# Side-chain swaps in a minibinder against a DUF1579 protein

The target is a bacterial DUF1579 domain-containing protein, and the binder is a 65-residue minibinder.

Target sequence: MTLHSAPAAPVGTPSDFDFLIGRWRVEHHRLQTRLAGASDWQVFAGHCEARPLLGGFGNVDDNHLELPAGPYRAVSLRSFDPHTRQWSIWWLDGRQPSQLDVPVRGGFAGDEGLFFAEDRLDGRAIRVRFRWLPRDPGGPLWEQAFSADGGQSWETNWRMRFLRLDGSDPIDGG

Starting binder: KRILRNPDQVAEQEDGEFRLALADESAADAVVIPFENEIAEAELSDRGNLYVIDSDGRLYVYIAE

A model of the two together, with the target as the first chain:
């Protein structure tokens, strides 16, 4: 391997999620049976609106998930720490409004962001990974994956494809 | 002692360093990336980016060419 380096340095900025600000149609693919090698994907639509918070050091989105078994609402909250140069991301499922998920933490490198947490699934220790691809063909893409082996292998179990609704734009500096 | 893989690359942590190499090359051809703090989290993406969070919570990214 020949690598001529970009240095490994903290690179995050508060503008890393500017691509997400605005209104979106969201196309969901979600695996129903997780960590079992299944292929029982559920496909459903949604939409969301993301807005800046914390003077540009954070944002929130408000999601409508049009799940066939019953539509519901959920919220993502994102916050940038300028000292560590990483983001934290929380998810609140409106069907369980007192149960905030553990945050994932990480950041972006160019056109890819990875974010991680330790969690449990049915008592089993897992690792959670979010992946953001802001400039993926066909619009921004988000993925969630779980690992039951300490990050050695990952099973993607949720994808969101974002298609910008007319009239919404990223924040232009501020 | 982490070992991270994607189809094309292997990144191996030993002590305070990551060694990043193509999957079919020897460790002697690896690029060595030193870190001053303990490594708390690490991941190697399918695009060849190595993400590291150190014990102070700082995020580092090494971007393969």

The site takes in the target's N-terminal segment (M1 to V11), the stretch from H83 to Q86, and the strands and turn from G106 to F116, with R127, R131 and L133 alongside. Nothing here has been assayed: all structures and effects on binding are model predictions. Each mutant is made from the baseline, the best design so far, and compared with it. Swaps always refer to binder residues.

## 1. S45->A and Y60->E

If S45->A and Y60->E are applied, predicted binding goes down. The swaps remove a hydroxyl from strand 5 and replace a ring on strand 7 with an acid. Neither the start nor the mutant can be placed reliably on the target, so contacts offer no explanation. The start remains the baseline.

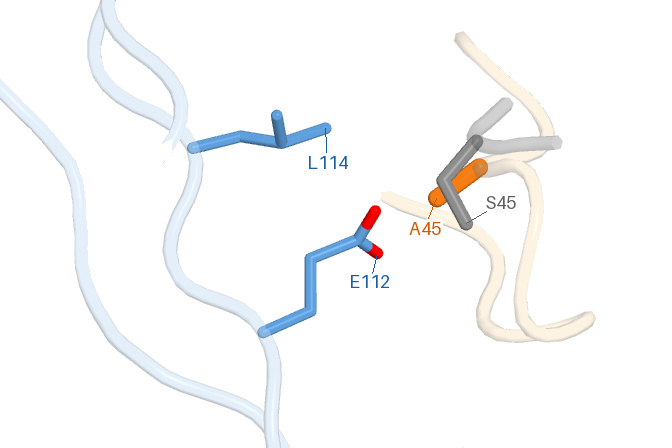
S45->A near target E112 and L114, with the old side chain gray, the new one orange and target residues blue. These views use one predicted model apiece and draw its polar contacts as dashes; the discussion ignores those that don't recur across predictions.

## 2. V31->F and E43->A

Taken on its own, the pair V31->F and E43->A appears to disfavor binding in the model. Strand 4 gains bulk and strand 5 loses a charge, but there is still no dependable pose to interpret. Neither swap is kept.

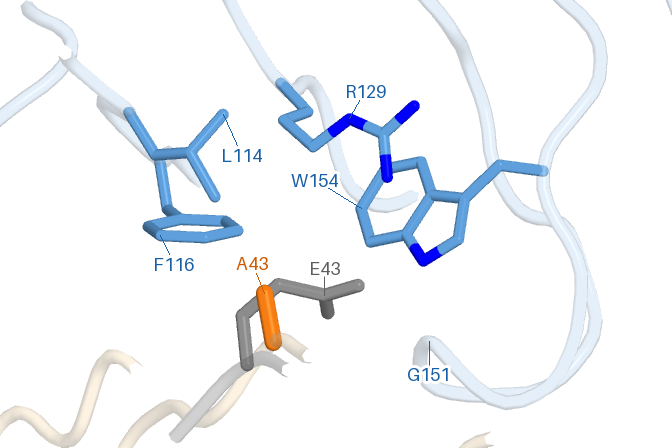
E43->A near target L114, F116, R129 and W154.

## 3. R58->I and Y60->F

With R58->I and Y60->F included, the binder is predicted to outbind the baseline. A credible pose now emerges, with I58 against target T84, though F60 has no steady partner. Both swaps make strand 7 less polar, which may help it lie against the target. This mutant becomes the baseline.

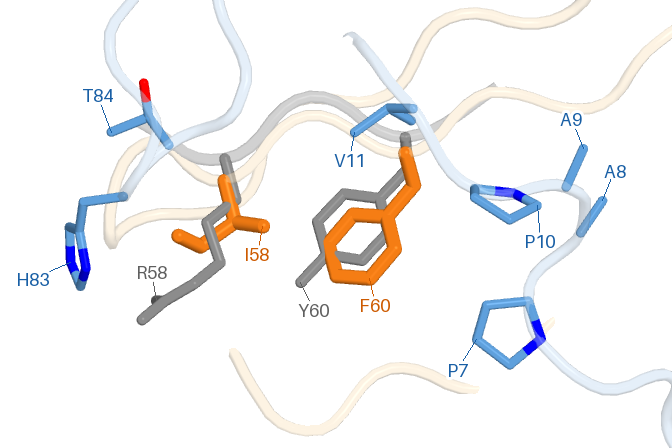
R58->I and Y60->F near target P7 to V11, H83 and T84.

## 4. R19->D and I53->E

Re: R19->D and I53->E, the mutant is predicted to bind far more loosely. In the baseline, R19 on strand 3 has no lasting contact, and I53 on strand 6 only grazes target Q86. The mutant has no clear pose, perhaps because an acid at 53 is costly to shield from water. Both swaps are dropped.

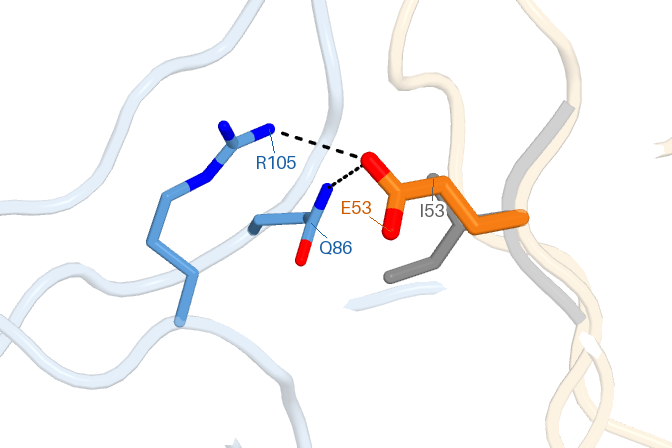
I53->E near target Q86 and R105.

## 5. R5->H and N49->K

If R5->H and N49->K go in, computed binding falls steeply. R5 on strand 1 lies against target R127, despite their like charges, and hydrogen-bonds to the backbone of target G150. N49 on strand 6 touches target A109 and hydrogen-bonds to target E112. The mutant cannot be placed with confidence; lysine may be too long to replace the amide. The baseline stands.

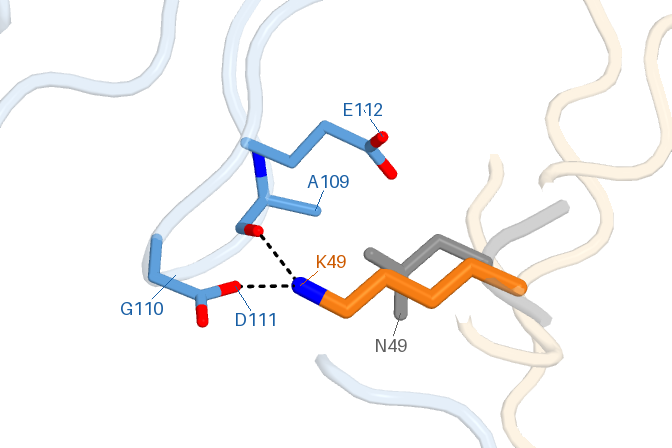
N49->K near target A109 to E112.

## 6. Y51->W and Y62->F

As a pair, Y51->W and Y62->F appear to weaken predicted binding. Y51 on strand 6 sits against target A109, E112 and L114, hydrogen-bonding to the side chain and backbone of E112, while Y62 on strand 7 touches target A8. The mutant's pose is uncertain, possibly because tryptophan is too large for that niche. Neither swap carries forward.

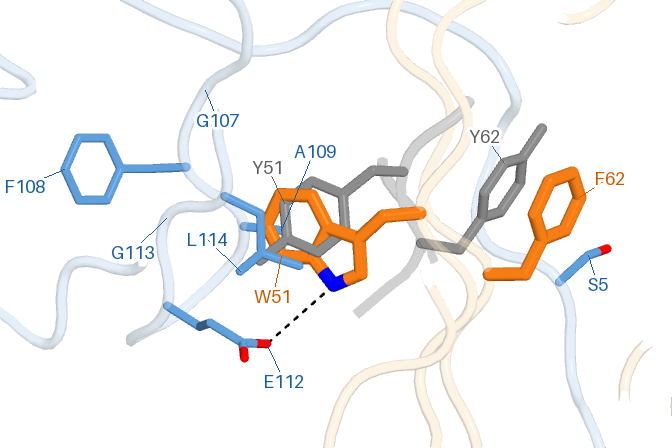
Y51->W and Y62->F near target S5, A109, E112 and L114.

## 7. N49->K and V61->F

As long as it carries N49->K and V61->F, the binder is expected to fall far short of the baseline. The swaps remove the amide that bonds to target E112 and enlarge a strand 7 valine resting on target V11 and A109. No reliable pose remains, and either change could be responsible. Both are discarded.

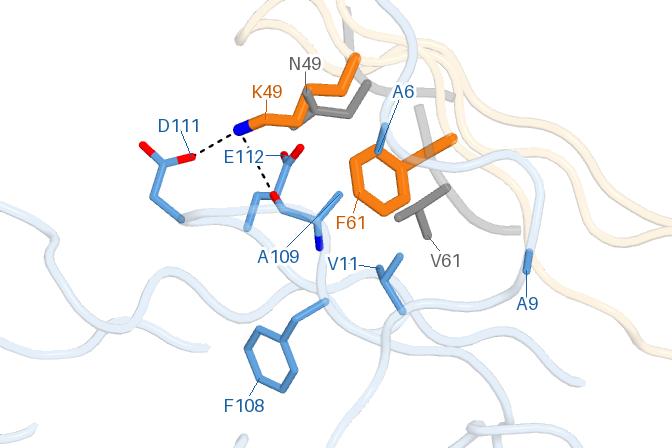
V61->F and N49->K near target V11, A109 and E112.

## 8. S45->N and G57->K

For S45->N with G57->K, the prediction is much looser binding. In the baseline, S45 hydrogen-bonds to target E112, and the backbone of G57 on strand 7 bonds to target Q86. The mutant has no settled placement, suggesting that at least one position needs to stay small. The baseline is unchanged.

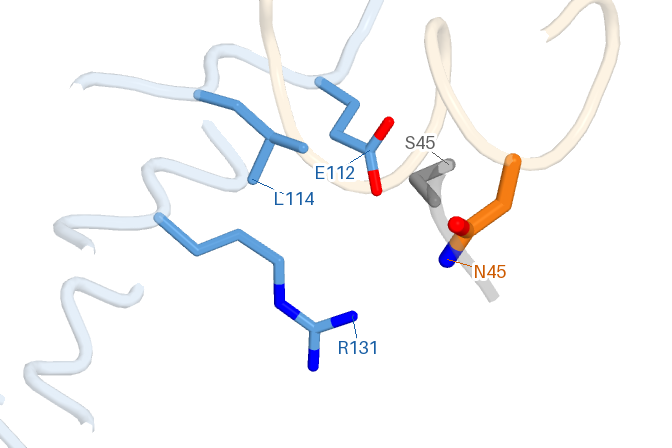
S45->N, laid onto the earlier design's pose, near target E112, L114 and R131.

## 9. S45->R and I58->L

If S45->R and I58->L are applied, modelled binding drops sharply. Arginine could in principle pair with target E112, but it may overshoot a gap that serine spans. Leucine also reshapes the side chain resting on target T84. Without a trustworthy pose the cause stays open, and both swaps are dropped.

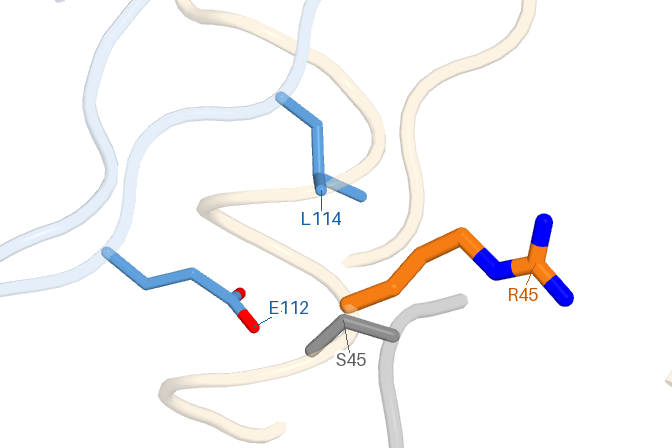
S45->R, laid onto the earlier design's pose, near target E112 and L114.

## 10. L22->P and E41->Q

Taken together, L22->P and E41->Q appear to favor binding strongly in the model. E41 on strand 5 forms a salt bridge with target R127 but also lies near the acidic target E118. Q41 keeps no steady contact, and position 22 on strand 3 has none before or after.

The pose shifts, adding backbone hydrogen bonds from binder A28 to target T2 and from binder A30 to target T2 and H4. Relief of charge repulsion may allow this strand pairing, or proline may reshape the nearby backbone. This is the new baseline.

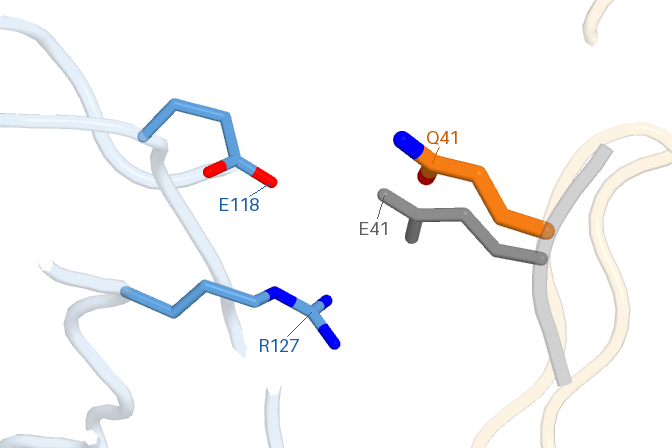
E41->Q near target E118 and R127.

## 11. G57->L and F60->W

With G57->L and F60->W included, the binder is predicted to underperform the baseline. L57 retains the backbone bond to target Q86, but W60 covers only target A8 and A9, whereas F60 also reaches P10. The pose moves and the pairing with target T2 and H4 disappears, perhaps because of the added bulk. Neither swap is kept.

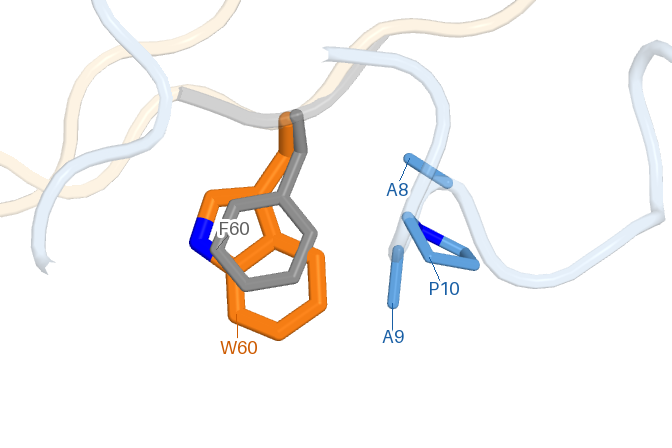
F60->W near target A8, A9 and P10.

## 12. Y51->F and E65->Q

Re: Y51->F and E65->Q, the mutant is predicted to bind more tightly. F51 gives up the hydrogen bonds to target E112, keeps target A109 and L114, and adds target F108. Binder A28 loses its bond to target T2, and the terminal residue 65 has no steady partner in either form. Extra nonpolar contact or reduced negative charge may outweigh the lost bonds. Both swaps enter the baseline.

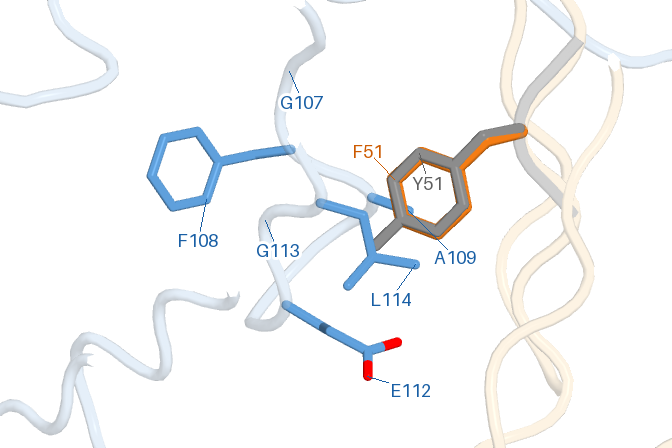
Y51->F near target F108, A109, E112 and L114.

## 13. Q41->Y and V61->M

If Q41->Y and V61->M go in, predicted binding goes far down. Y41 lies against target F116 and R127, which Q41 only brushes, and hydrogen-bonds to R127. M61 adds target F108, and I58 settles on target T84. However, backbone bonds from position 61 to target A9 and from binder V32 to target S5 vanish, and these may matter more than the new packing. The baseline stands.

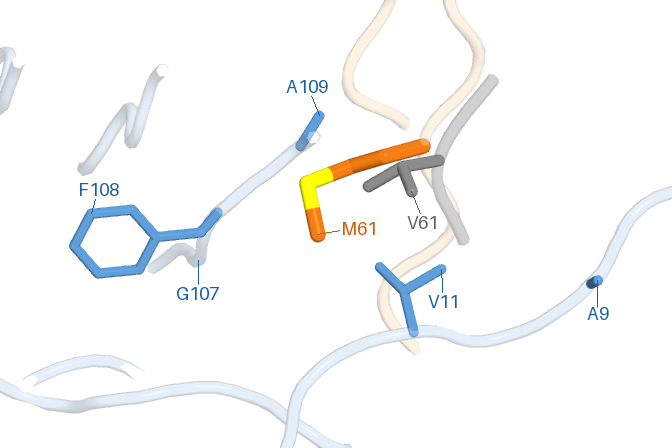
V61->M near target A9, V11, F108 and A109.

## 14. E43->F and F60->Y

On its own, the pair E43->F and F60->Y appears to disfavor modelled binding. F43 still touches target F116 but trades the salt bridge with target R127 for packing. Y60 loses phenylalanine's hold on target A8 to P10. Binder I33 and F35 also leave target A8, and V32 releases target S5. Both the missing charge and the added hydroxyl are plausible costs, and neither swap is kept.

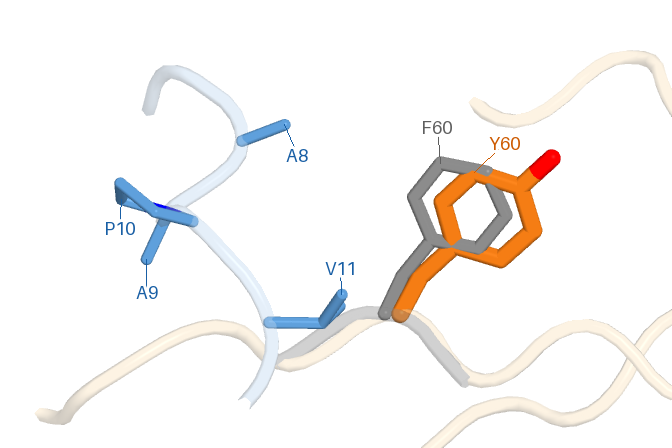
F60->Y near target A8 to V11.

## 15. A30->Q and Y62->F

As long as A30->Q and Y62->F are both present, the binder is expected to trail the baseline. A30 has no steady contact in this baseline, while Q30 touches target L3 and pairs with the backbone of target H4. Against that, F62 only skims target A6, where Y62 packs, and V32 loses its bond to target S5. The losses seem to outweigh the gains, and the mutant is set aside.

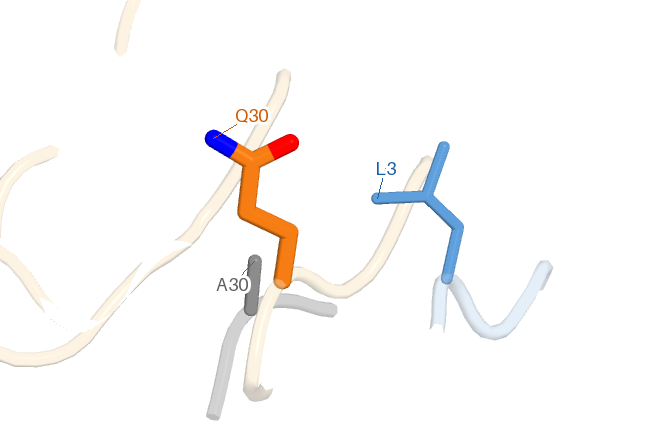
A30->Q near target L3.

## 16. F60->I and I63->H

For F60->I with I63->H, predicted binding is about the same as the baseline's. I60 keeps target A8 and A9 but misses P10, while H63, in the terminal loop, keeps target A109 and adds G110. Binder I58 gains target T84 as I33 leaves target A8. These small changes may cancel, and the baseline stays.

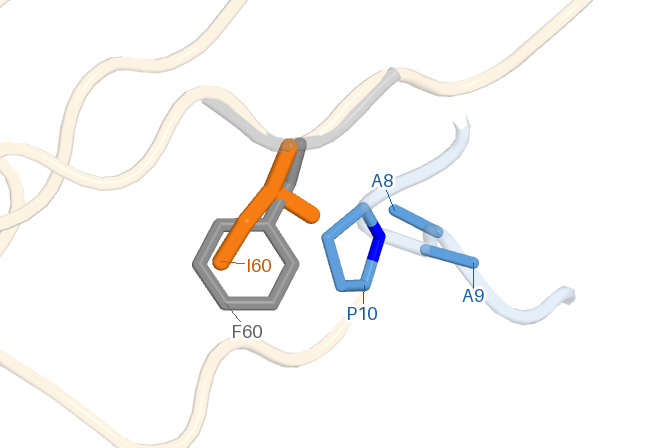
F60->I near target A8, A9 and P10.

## 17. V32->N and F51->Y

If V32->N and F51->Y are applied, computed binding falls a long way. Y51 recovers its bonds to target E112 but leaves target F108 and A109, and N32 on strand 4 loses the backbone bond to target S5. In the shifted pose, S45 meets target L114, while I33, F35 and F60 all leave target A8. Asparagine favors strands less than valine does, which may loosen this edge. Both swaps are dropped.

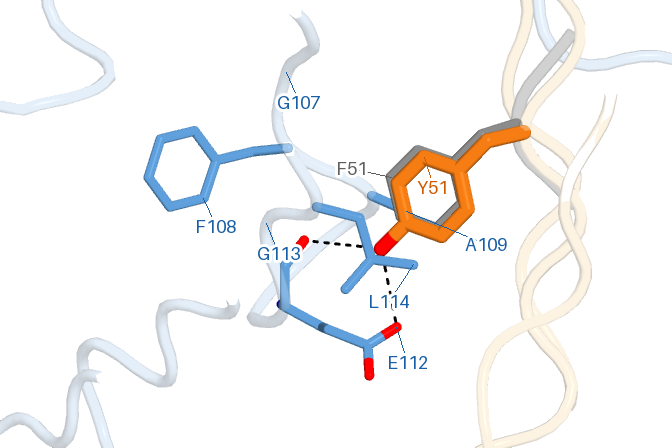
F51->Y near target F108, A109, E112 and L114.

## 18. I33->L and P34->R

Taken together, I33->L and P34->R appear to weaken predicted binding. On strand 4, position 33 moves from target A8 to A6, and R34 hydrogen-bonds to target S5, whereas P34 just grazes target A6. Binder A28 regains target T2, but V32 loses target S5. The strand may align less well with the target's N-terminal segment. The baseline holds.

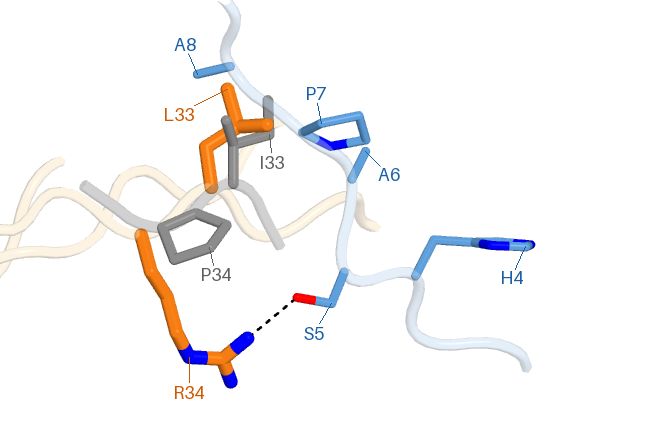
I33->L and P34->R near target H4 to A8.

## 19. F51->Y and I58->V

With F51->Y and I58->V included, the binder is predicted to outbind the baseline. Y51 gives up target F108 but bonds to target E112 while keeping target A109 and L114. V58 rests on target T84, where I58 only brushes target P10, H83 and T84. Backbone bonds form from A28 to target M1 and from A30 to target M1 and L3, although V32, F35 and Y62 lose contacts with target S5, A8 and A6, respectively.

F51->Y also appears in mutant 17, so the accompanying swap seems to decide the outcome. Both swaps are kept.

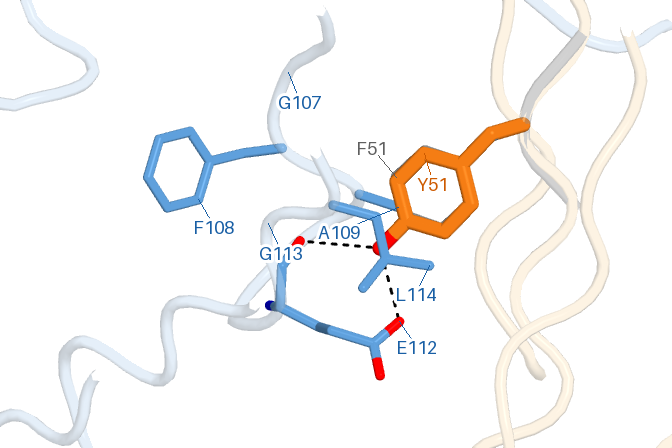
F51->Y near target A109, E112, G113 and L114.

## What the target wants

Mutant 19 is the best design overall, with predicted binding far better than the start's. It carries L22->P, E41->Q, R58->V, Y60->F and E65->Q.

Final binder: KRILRNPDQVAEQEDGEFRLAPADESAADAVVIPFENEIAQAELSDRGNLYVIDSDGVLFVYIAQ

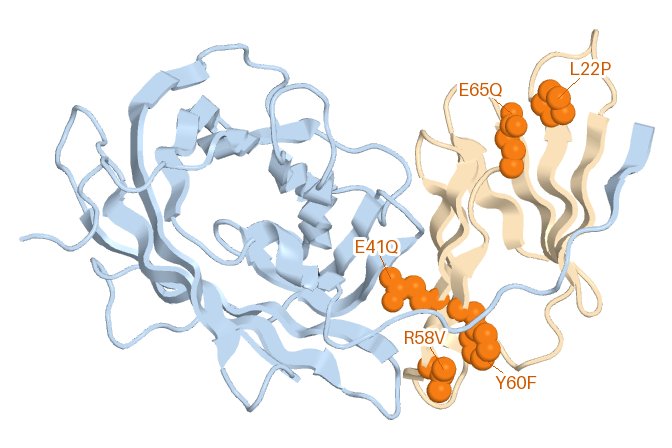
The whole final complex, with the target pale blue, the binder pale orange and side chains that differ from the start as orange spheres.

The predictions favor backbone pairing with the target's N-terminal segment. In the confidently modelled final complex, binder A28, A30, V32 and P34 pair along target M1 to A8, with V32 bonded to target L3 and S5, although the S5 bond is absent in the comparison for mutant 19. On strand 7, V61 pairs with target A9 and L59 with target T84, while G57 bonds to target Q86.

Around this pairing they favor nonpolar side chains of moderate size: valine at 32, valine or isoleucine at 58 against target T84, and valine at 61 against target V11 and A109. Phenylalanine suits position 60 over target A8 to P10, and isoleucine appears tolerated.

Near target E112, they favor short hydrogen-bond donors, S45 and N49, and a ring at 51 over target A109 and L114, where tyrosine and phenylalanine each appear in an improved design. E43 supplies the salt bridge to target R127, while neutral glutamine seems to suit position 41.

Every mutant carries two swaps, so single-position lessons remain inferences. With that limit, the predictions argue against tryptophan at 51 or 60, polar groups at 32 or 60, an acid at 53, long basic side chains at 45 or 49, and extra bulk at 57 or 61. They also caution against adding side-chain contact at the expense of backbone pairing.